The starting design was an 81-residue minibinder modelled against a cysteine-rich CPCC domain-containing protein from Ferrimonas balearica. All structures and binding effects described here were computational predictions, not experimental findings.

Target sequence: MSIDWFIRYCSQASREKPWARYRDRYLCPCCHMPTLTERARYEICLICFWEDDGQDSDDANEVRGGPNHDYSLSEARANFRRHQTMYRPSDHHHFKRERAARIQKMAVYFAFAEAMRRDDERLWAVALAATEAYYRQR

Starting design: MKVTFFDGYIESDGKKYHVFLRRLEQYGKTRYKYYVSYDGKSLASEYLKDKDLFYKSLSEAFKEFGLSLDLVKDQVEEILK

Structure prediction before any mutation:
Amino acid sequence: MSIDWFIRYCSQASREKPWARYRDRYLCPCCHMPTLTERARYEICLICFWEDDGQDSDDANEVRGGPNHDYSLSEARANFRRHQTMYRPSDHHHFKRERAARIQKMAVYFAFAEAMRRDDERLWAVALAATEAYYRQR
Amino acid sequence: MKVTFFDGYIESDGKKYHVFLRRLEQYGKTRYKYYVSYDGKSLASEYLKDKDLFYKSLSEAFKEFGLSLDLVKDQVEEILK
């Protein structure tokens, strides 16, 4: 499967369905926080660590085997709800690492959630700064 | 944010492998990732902070599974620019 296929797929999905966003960010399809600057460009969501390959609700059950390995978006979403990581418990190395970061990533999650809830520009700037600080530690 | 990547299939000895290679520049940092799978099974993957470590790790993974890095030479060169 080529880069051209990926570009065509992402362009088609973007044209047919407006992807959800808040301010100048798109919502991550896994954790739904506005962590992505673009869609379908393999950007890492720093909260859930899903790498955006352009999947969303309409193909969430598909396992593509790319940057998200053998995970579907559906499974990643379920894991995030249950464990605050996209990874299954049996993915021992990734799971242990992401669980160790749980407090820090959830602080970023709630900073975005509060900024969105109040629709407050100052809280938005705080959430963006918290994201950068968190990324530096990883 | 700047991403350089390859997401595709390579063939070696009649077998078709899925290979993902990526360089991500985000928040003032550069990060590298690769993923190699065959027949729906993950063979190797790594997330690395350093391009020399990325190249070394990728080379070792390809060698372990009998794959030549020449199959992705141009893509690796683009990632390591």

The binder met the target mainly through its strands. Binder F5, D7 and F20 gathered around target Y42, while F20, H18 and Y35 lay along the target loop spanning G65 to H69. Binder R22 and K33 both formed salt bridges with target E51, and R22, L24 and Y47 touched target I44. Binder Y27 and K29 reached a target helix at Y135.

## Candidate 1: F20R/Y35F

Once the binder acquired F20R/Y35F, the complex was predicted to be less stable. No reliable pose emerged, so new contacts could not be assigned. Binder F20 had rested on target Y42, G66 and P67, and Y35 on G65, G66 and H69. Charging the first site or removing a hydroxyl from the second could have been responsible. The starting sequence remained the working design.

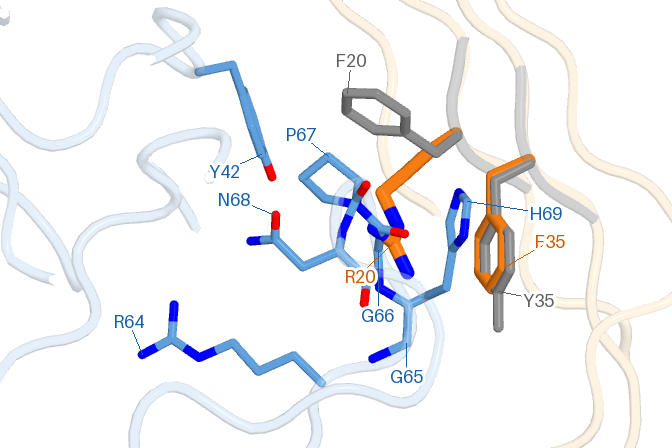
F20R/Y35F laid onto the earlier pose near target Y42 and R64 to H69, with old side chains gray, new ones orange and target residues blue. In every panel, a dashed line is a polar contact in that particular model; the discussion ignores those that don't recur across predictions.

## Candidate 2: K33Y

K33Y appeared inconsequential for predicted binding and was not kept. Binder position 33 traded its salt bridge with target E51 and hydrogen bond to the P67 backbone for packing on P67 and a hydrogen bond to H69. New hydrogen bonds from binder Y47 to target E51 and binder R22 to the target Y42 backbone may have compensated.

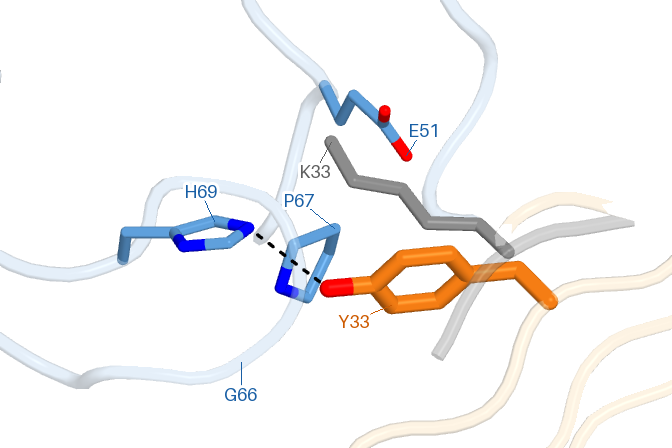
K33Y with target E51, G66, P67 and H69.

## Candidate 3: G8I/Y35F

G8I/Y35F seemed to leave predicted affinity lower and was discarded. Again the binder could not be placed with confidence. Its G8 had made no lasting target contact, though a branched residue might strain that strand. Y35F was common to both uncertain poses, which cast suspicion on it, but it was never tested alone.

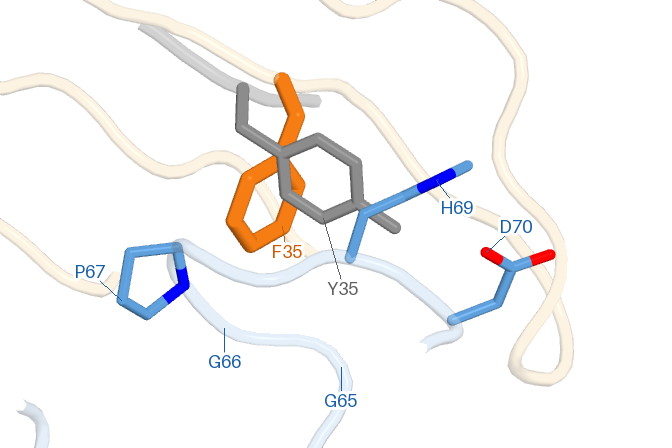
Y35F with target G65, G66, P67, H69 and D70.

## Candidate 4: V3I/F5Y

The V3I/F5Y variant was judged neutral for modelled binding and was not adopted. In the binder's first strand, position 3 shifted from target R41 to Y42, and Y5 lay against Y42 as phenylalanine had. Binder D7 stopped packing on that ring, suggesting that contact had merely been redistributed.

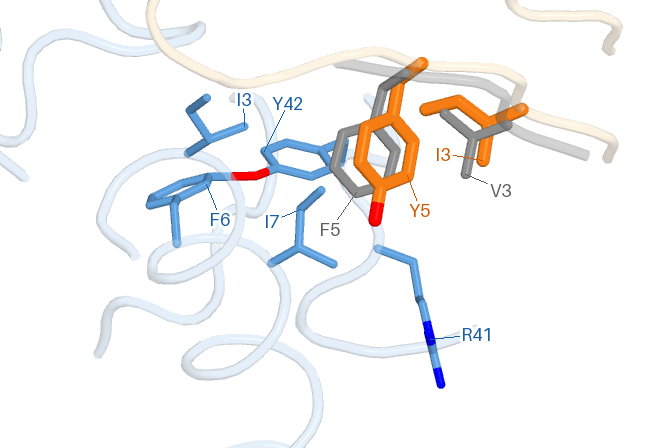
V3I/F5Y with target I3, F6, I7, R41 and Y42.

## Candidate 5: K33L/Y35V

With K33L/Y35V introduced, predicted affinity held roughly steady, and the working design was unchanged. Binder L33 touched only target P67, giving up the E51 salt bridge, while V35 retained target H69 but not G65 or G66. In this combination, at least, smaller nonpolar residues could stand in for both the lysine and the tyrosine.

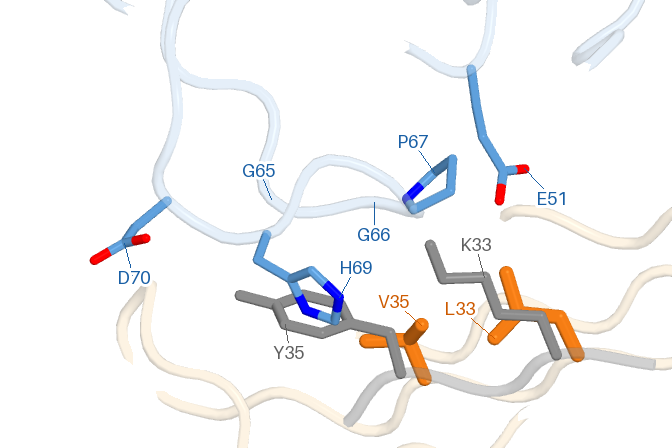
K33L/Y35V with target E51, G65 to P67, H69 and D70.

## Candidate 6: F5Y/Q75K

When the binder acquired F5Y/Q75K, the complex was predicted to be more stable, and this became the working design. Binder position 5 still packed against target Y42, and position 75, in the second helix, had no persistent target contact before or after. The contacts did not explain the gain. F5Y had been neutral alongside V3I, but neither mutation was isolated.

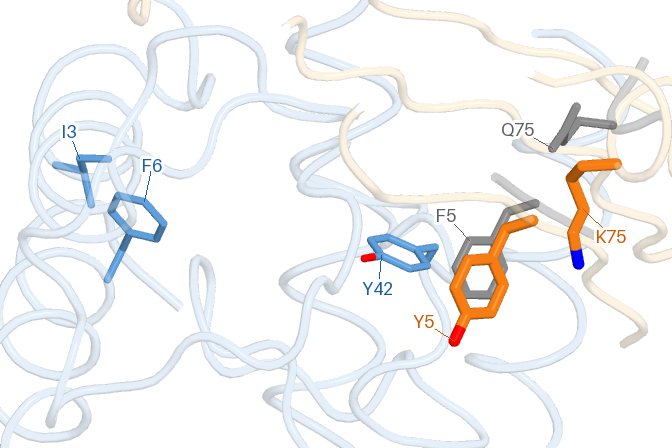
F5Y/Q75K with target I3, F6 and Y42.

## Candidate 7: H18Q/R31T

H18Q/R31T appeared strongly beneficial to predicted binding and was carried forward. Binder Q18 preserved the contacts histidine made in the working design, a hydrogen bond to the target R64 backbone and packing on G65. Binder R31 had grazed target Y135 and R138, whereas T31 grazed only Y135.

Nearby, binder R22 gained packing on target I44 and a hydrogen bond to the Y42 backbone, and binder Q26 moved its hydrogen bond from target E43 to the I44 backbone. Removing a positive charge near target R138 may have helped the sheet settle, although the two mutations could not be separated.

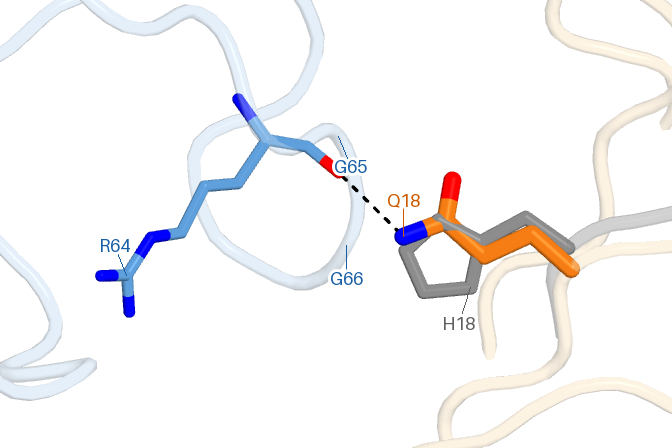
H18Q with target R64, G65 and G66.

## Candidate 8: D7E/Q26L

D7E/Q26L seemed to lower predicted affinity and was set aside. The longer binder E7 still touched target Y42 but no longer hydrogen bonded to it. Binder L26 added packing on target L46, yet its side chain could not bond to the I44 backbone. Binder R22 also lost its bond to the target Y42 backbone. Nonpolar contact apparently did not repay these polar losses.

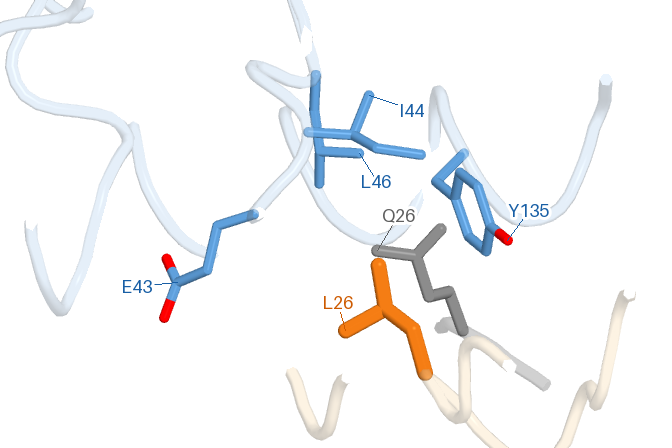
Q26L with target E43, I44, L46 and Y135.

## Candidate 9: D7A/F20Y

The D7A/F20Y variant was judged severely detrimental to modelled binding and was dropped. Binder A7 lost the hydrogen bond to target Y42 and scarcely reached it. Binder Y20 kept the phenylalanine's packing and added a bond to target E51, but binder R22 lost its hold on target Y42 and I44. Either the missing carboxylate or a hydroxyl intruding near R22 could have been at fault.

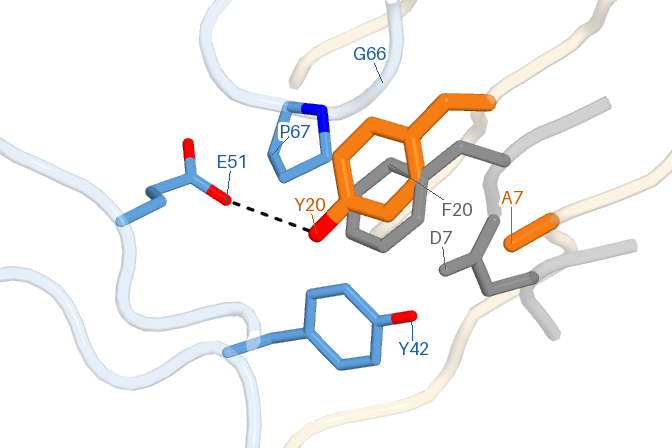
D7A/F20Y with target Y42, E51, G66 and P67.

## Candidate 10: Y35D

With Y35D introduced, predicted affinity fell sharply, and the mutation was rejected. Binder D35 touched and hydrogen bonded to target H69 but left G65 and G66, while binder R22 again lost target Y42 and I44. Because valine had been tolerated here alongside K33L, the cost of partly burying a charge seemed a likelier cause than loss of the ring alone.

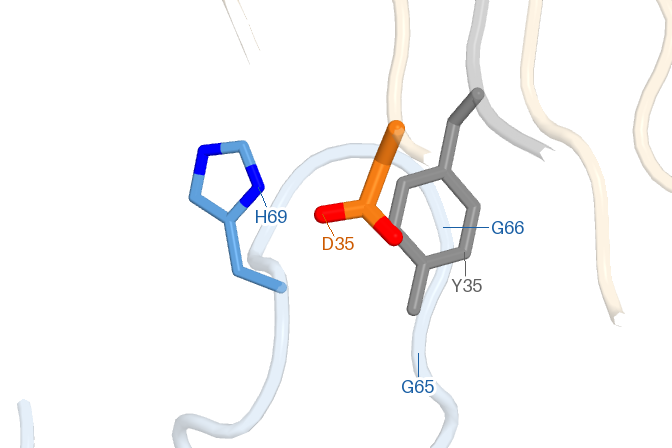
Y35D with target G65, G66 and H69.

## Candidate 11: A44V

Once the binder acquired A44V, the complex was predicted to be much more stable, and the mutation joined the working design. In the binder's fourth strand, alanine had made no sustained target contact, whereas valine reached target H69. Hydrogen bonds also appeared from binder S42, E46 and Y47 to target H69, H94 and E51, respectively. Valine suits strands and may have helped seat this edge of the sheet, extending the interface.

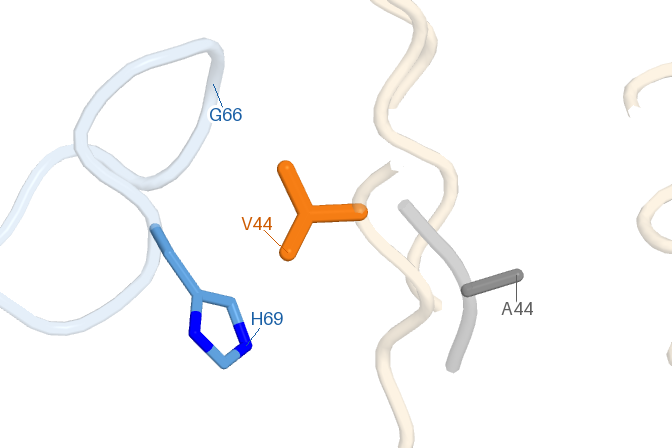
A44V with target G66 and H69, with the old binder laid onto the new pose.

## Candidate 12: F20N/K49P

F20N/K49P appeared highly detrimental to predicted binding and was not retained. Binder N20 kept target Y42 but lost G66 and P67, and P49 gave up the lysine's marginal contact with target R138. The pose shifted, breaking the bonds from binder Q18 and Q26 to the target backbone. A small polar residue probably could not fill the ring's place, though the proline may also have distorted its loop.

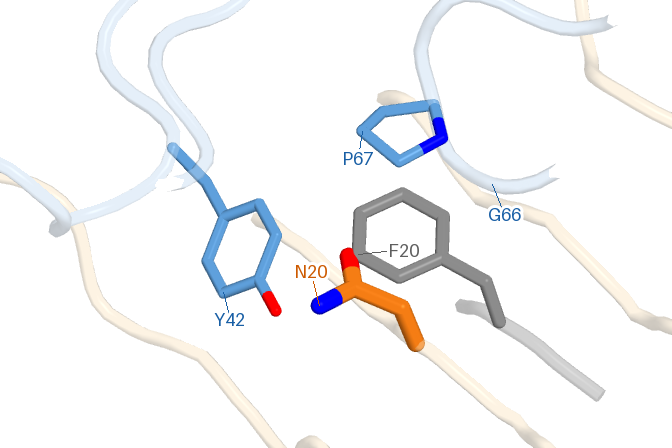
F20N with target Y42, G66 and P67.

## Candidate 13: V44S/Y47I

V44S/Y47I seemed to leave predicted affinity about where it was, so the working design stood. Binder S44 only brushed target H69, while I47 kept target I44 and exchanged the E51 contacts for packing on F49. Either that nonpolar contact offset the losses, or valine's packing on H69 was not the whole reason for its benefit.

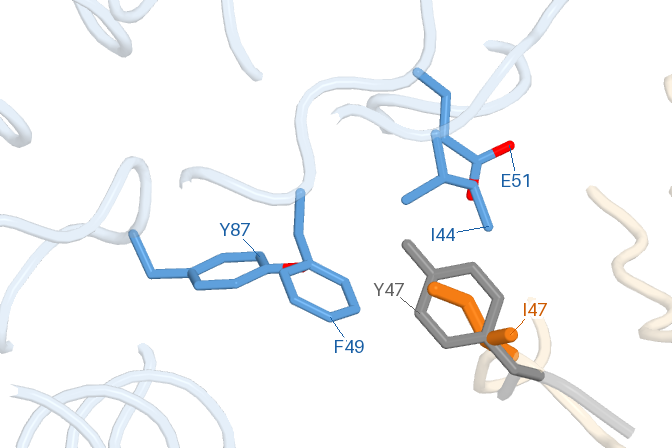
Y47I with target I44, F49, E51 and Y87.

## Candidate 14: R22M

The R22M variant was judged markedly detrimental to modelled binding and was discarded. Binder R22 had combined a salt bridge to target E51, a hydrogen bond to the Y42 backbone and packing on I44. Methionine merely touched E51, and binder Q26 and E46 lost their hydrogen bonds to the target. This isolated mutation suggested that the site needed the arginine's charged, hydrogen-bonding head as well as its length.

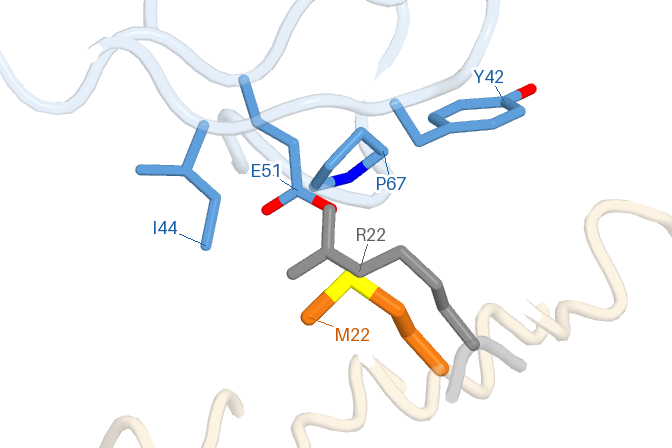
R22M with target Y42, I44, E51 and P67.

## Candidate 15: M1H/Q18D

With M1H/Q18D introduced, predicted affinity dropped steeply, and the pair was not kept. Binder H1 added packing on target T37 and a hydrogen bond to E43, which methionine had only touched. However, binder D18 lost the bond to the target R64 backbone, and binder F20 lost target G66. Unlike histidine and glutamine, the short aspartate normally cannot donate a hydrogen bond, a plausible but unisolated cause.

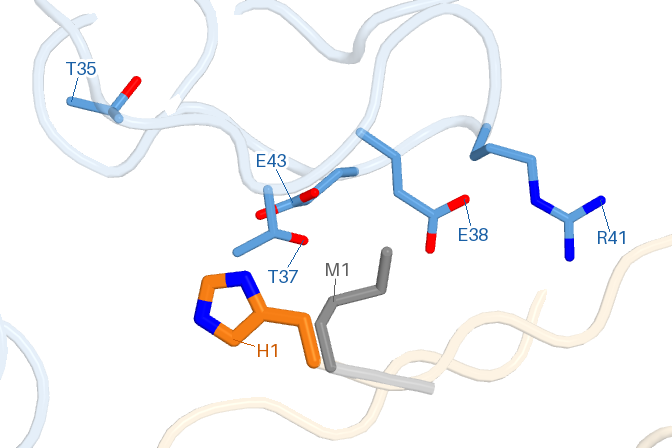
M1H with target T35, T37, E38, R41 and E43.

## Candidate 16: Y35E/V44H

When the binder acquired Y35E/V44H, the complex was predicted to be far less stable, and the working design was left unchanged. Binder E35 lost target G65 but hydrogen bonded to H69 and the G66 backbone, while H44 lost valine's contact with target H69. As with Y35D, binder R22 came away from target Y42 and I44. This was consistent with an acid being unsuitable at position 35, although H44 may have contributed.

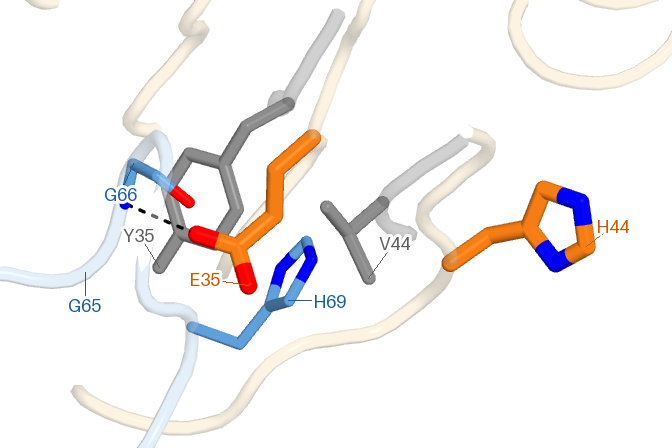
Y35E/V44H with target G65, G66 and H69.

## The final design

The best design overall was candidate 11, carrying F5Y/H18Q/R31T/A44V/Q75K. It had a confidently modelled interface and was predicted to bind far better than the starting design.

Final design: MKVTYFDGYIESDGKKYQVFLRRLEQYGKTTYKYYVSYDGKSLVSEYLKDKDLFYKSLSEAFKEFGLSLDLVKDKVEEILK

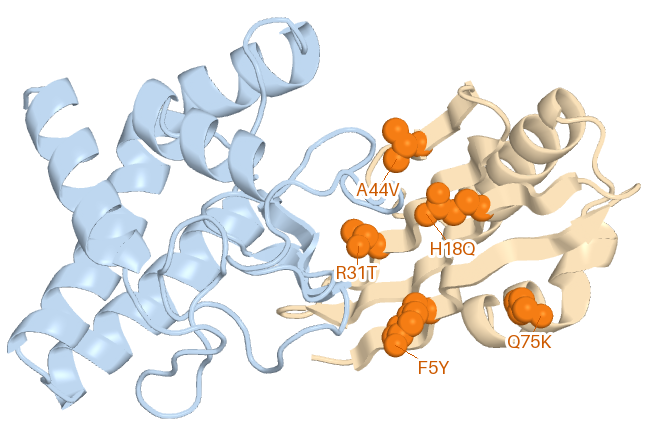
The final complex, with the target pale blue, the binder pale orange and side chains that differ from the start as orange spheres.

The predictions favored a binder sheet covering target Y42, I44, E51 and the R64 to H69 loop. Single mutations gave the clearest guidance: arginine at binder position 22 to pair with target E51, tyrosine over aspartate at 35 against the loop, and valine over alanine at 44 beside target H69. Paired mutations more tentatively supported phenylalanine at binder position 20 against target Y42, G66 and P67, aspartate at 7 bonding to target Y42, and glutamines at 18 and 26 bonding to the target backbone. Binder position 5 accepted either phenylalanine or tyrosine, 33 tolerated uncharged residues, and 31 fared well with threonine in combination with Q18. Binder Y27 and K29 held the target helix but were never varied.

The predictions argued against removing the charge at binder position 22 or placing an acid at 35. With less certainty, they also disfavored phenylalanine at 35, aspartate at 18 and more polar residues at 20. A new hydrogen bond was no assurance of better predicted binding, particularly when the existing contacts around target Y42 and I44 were lost.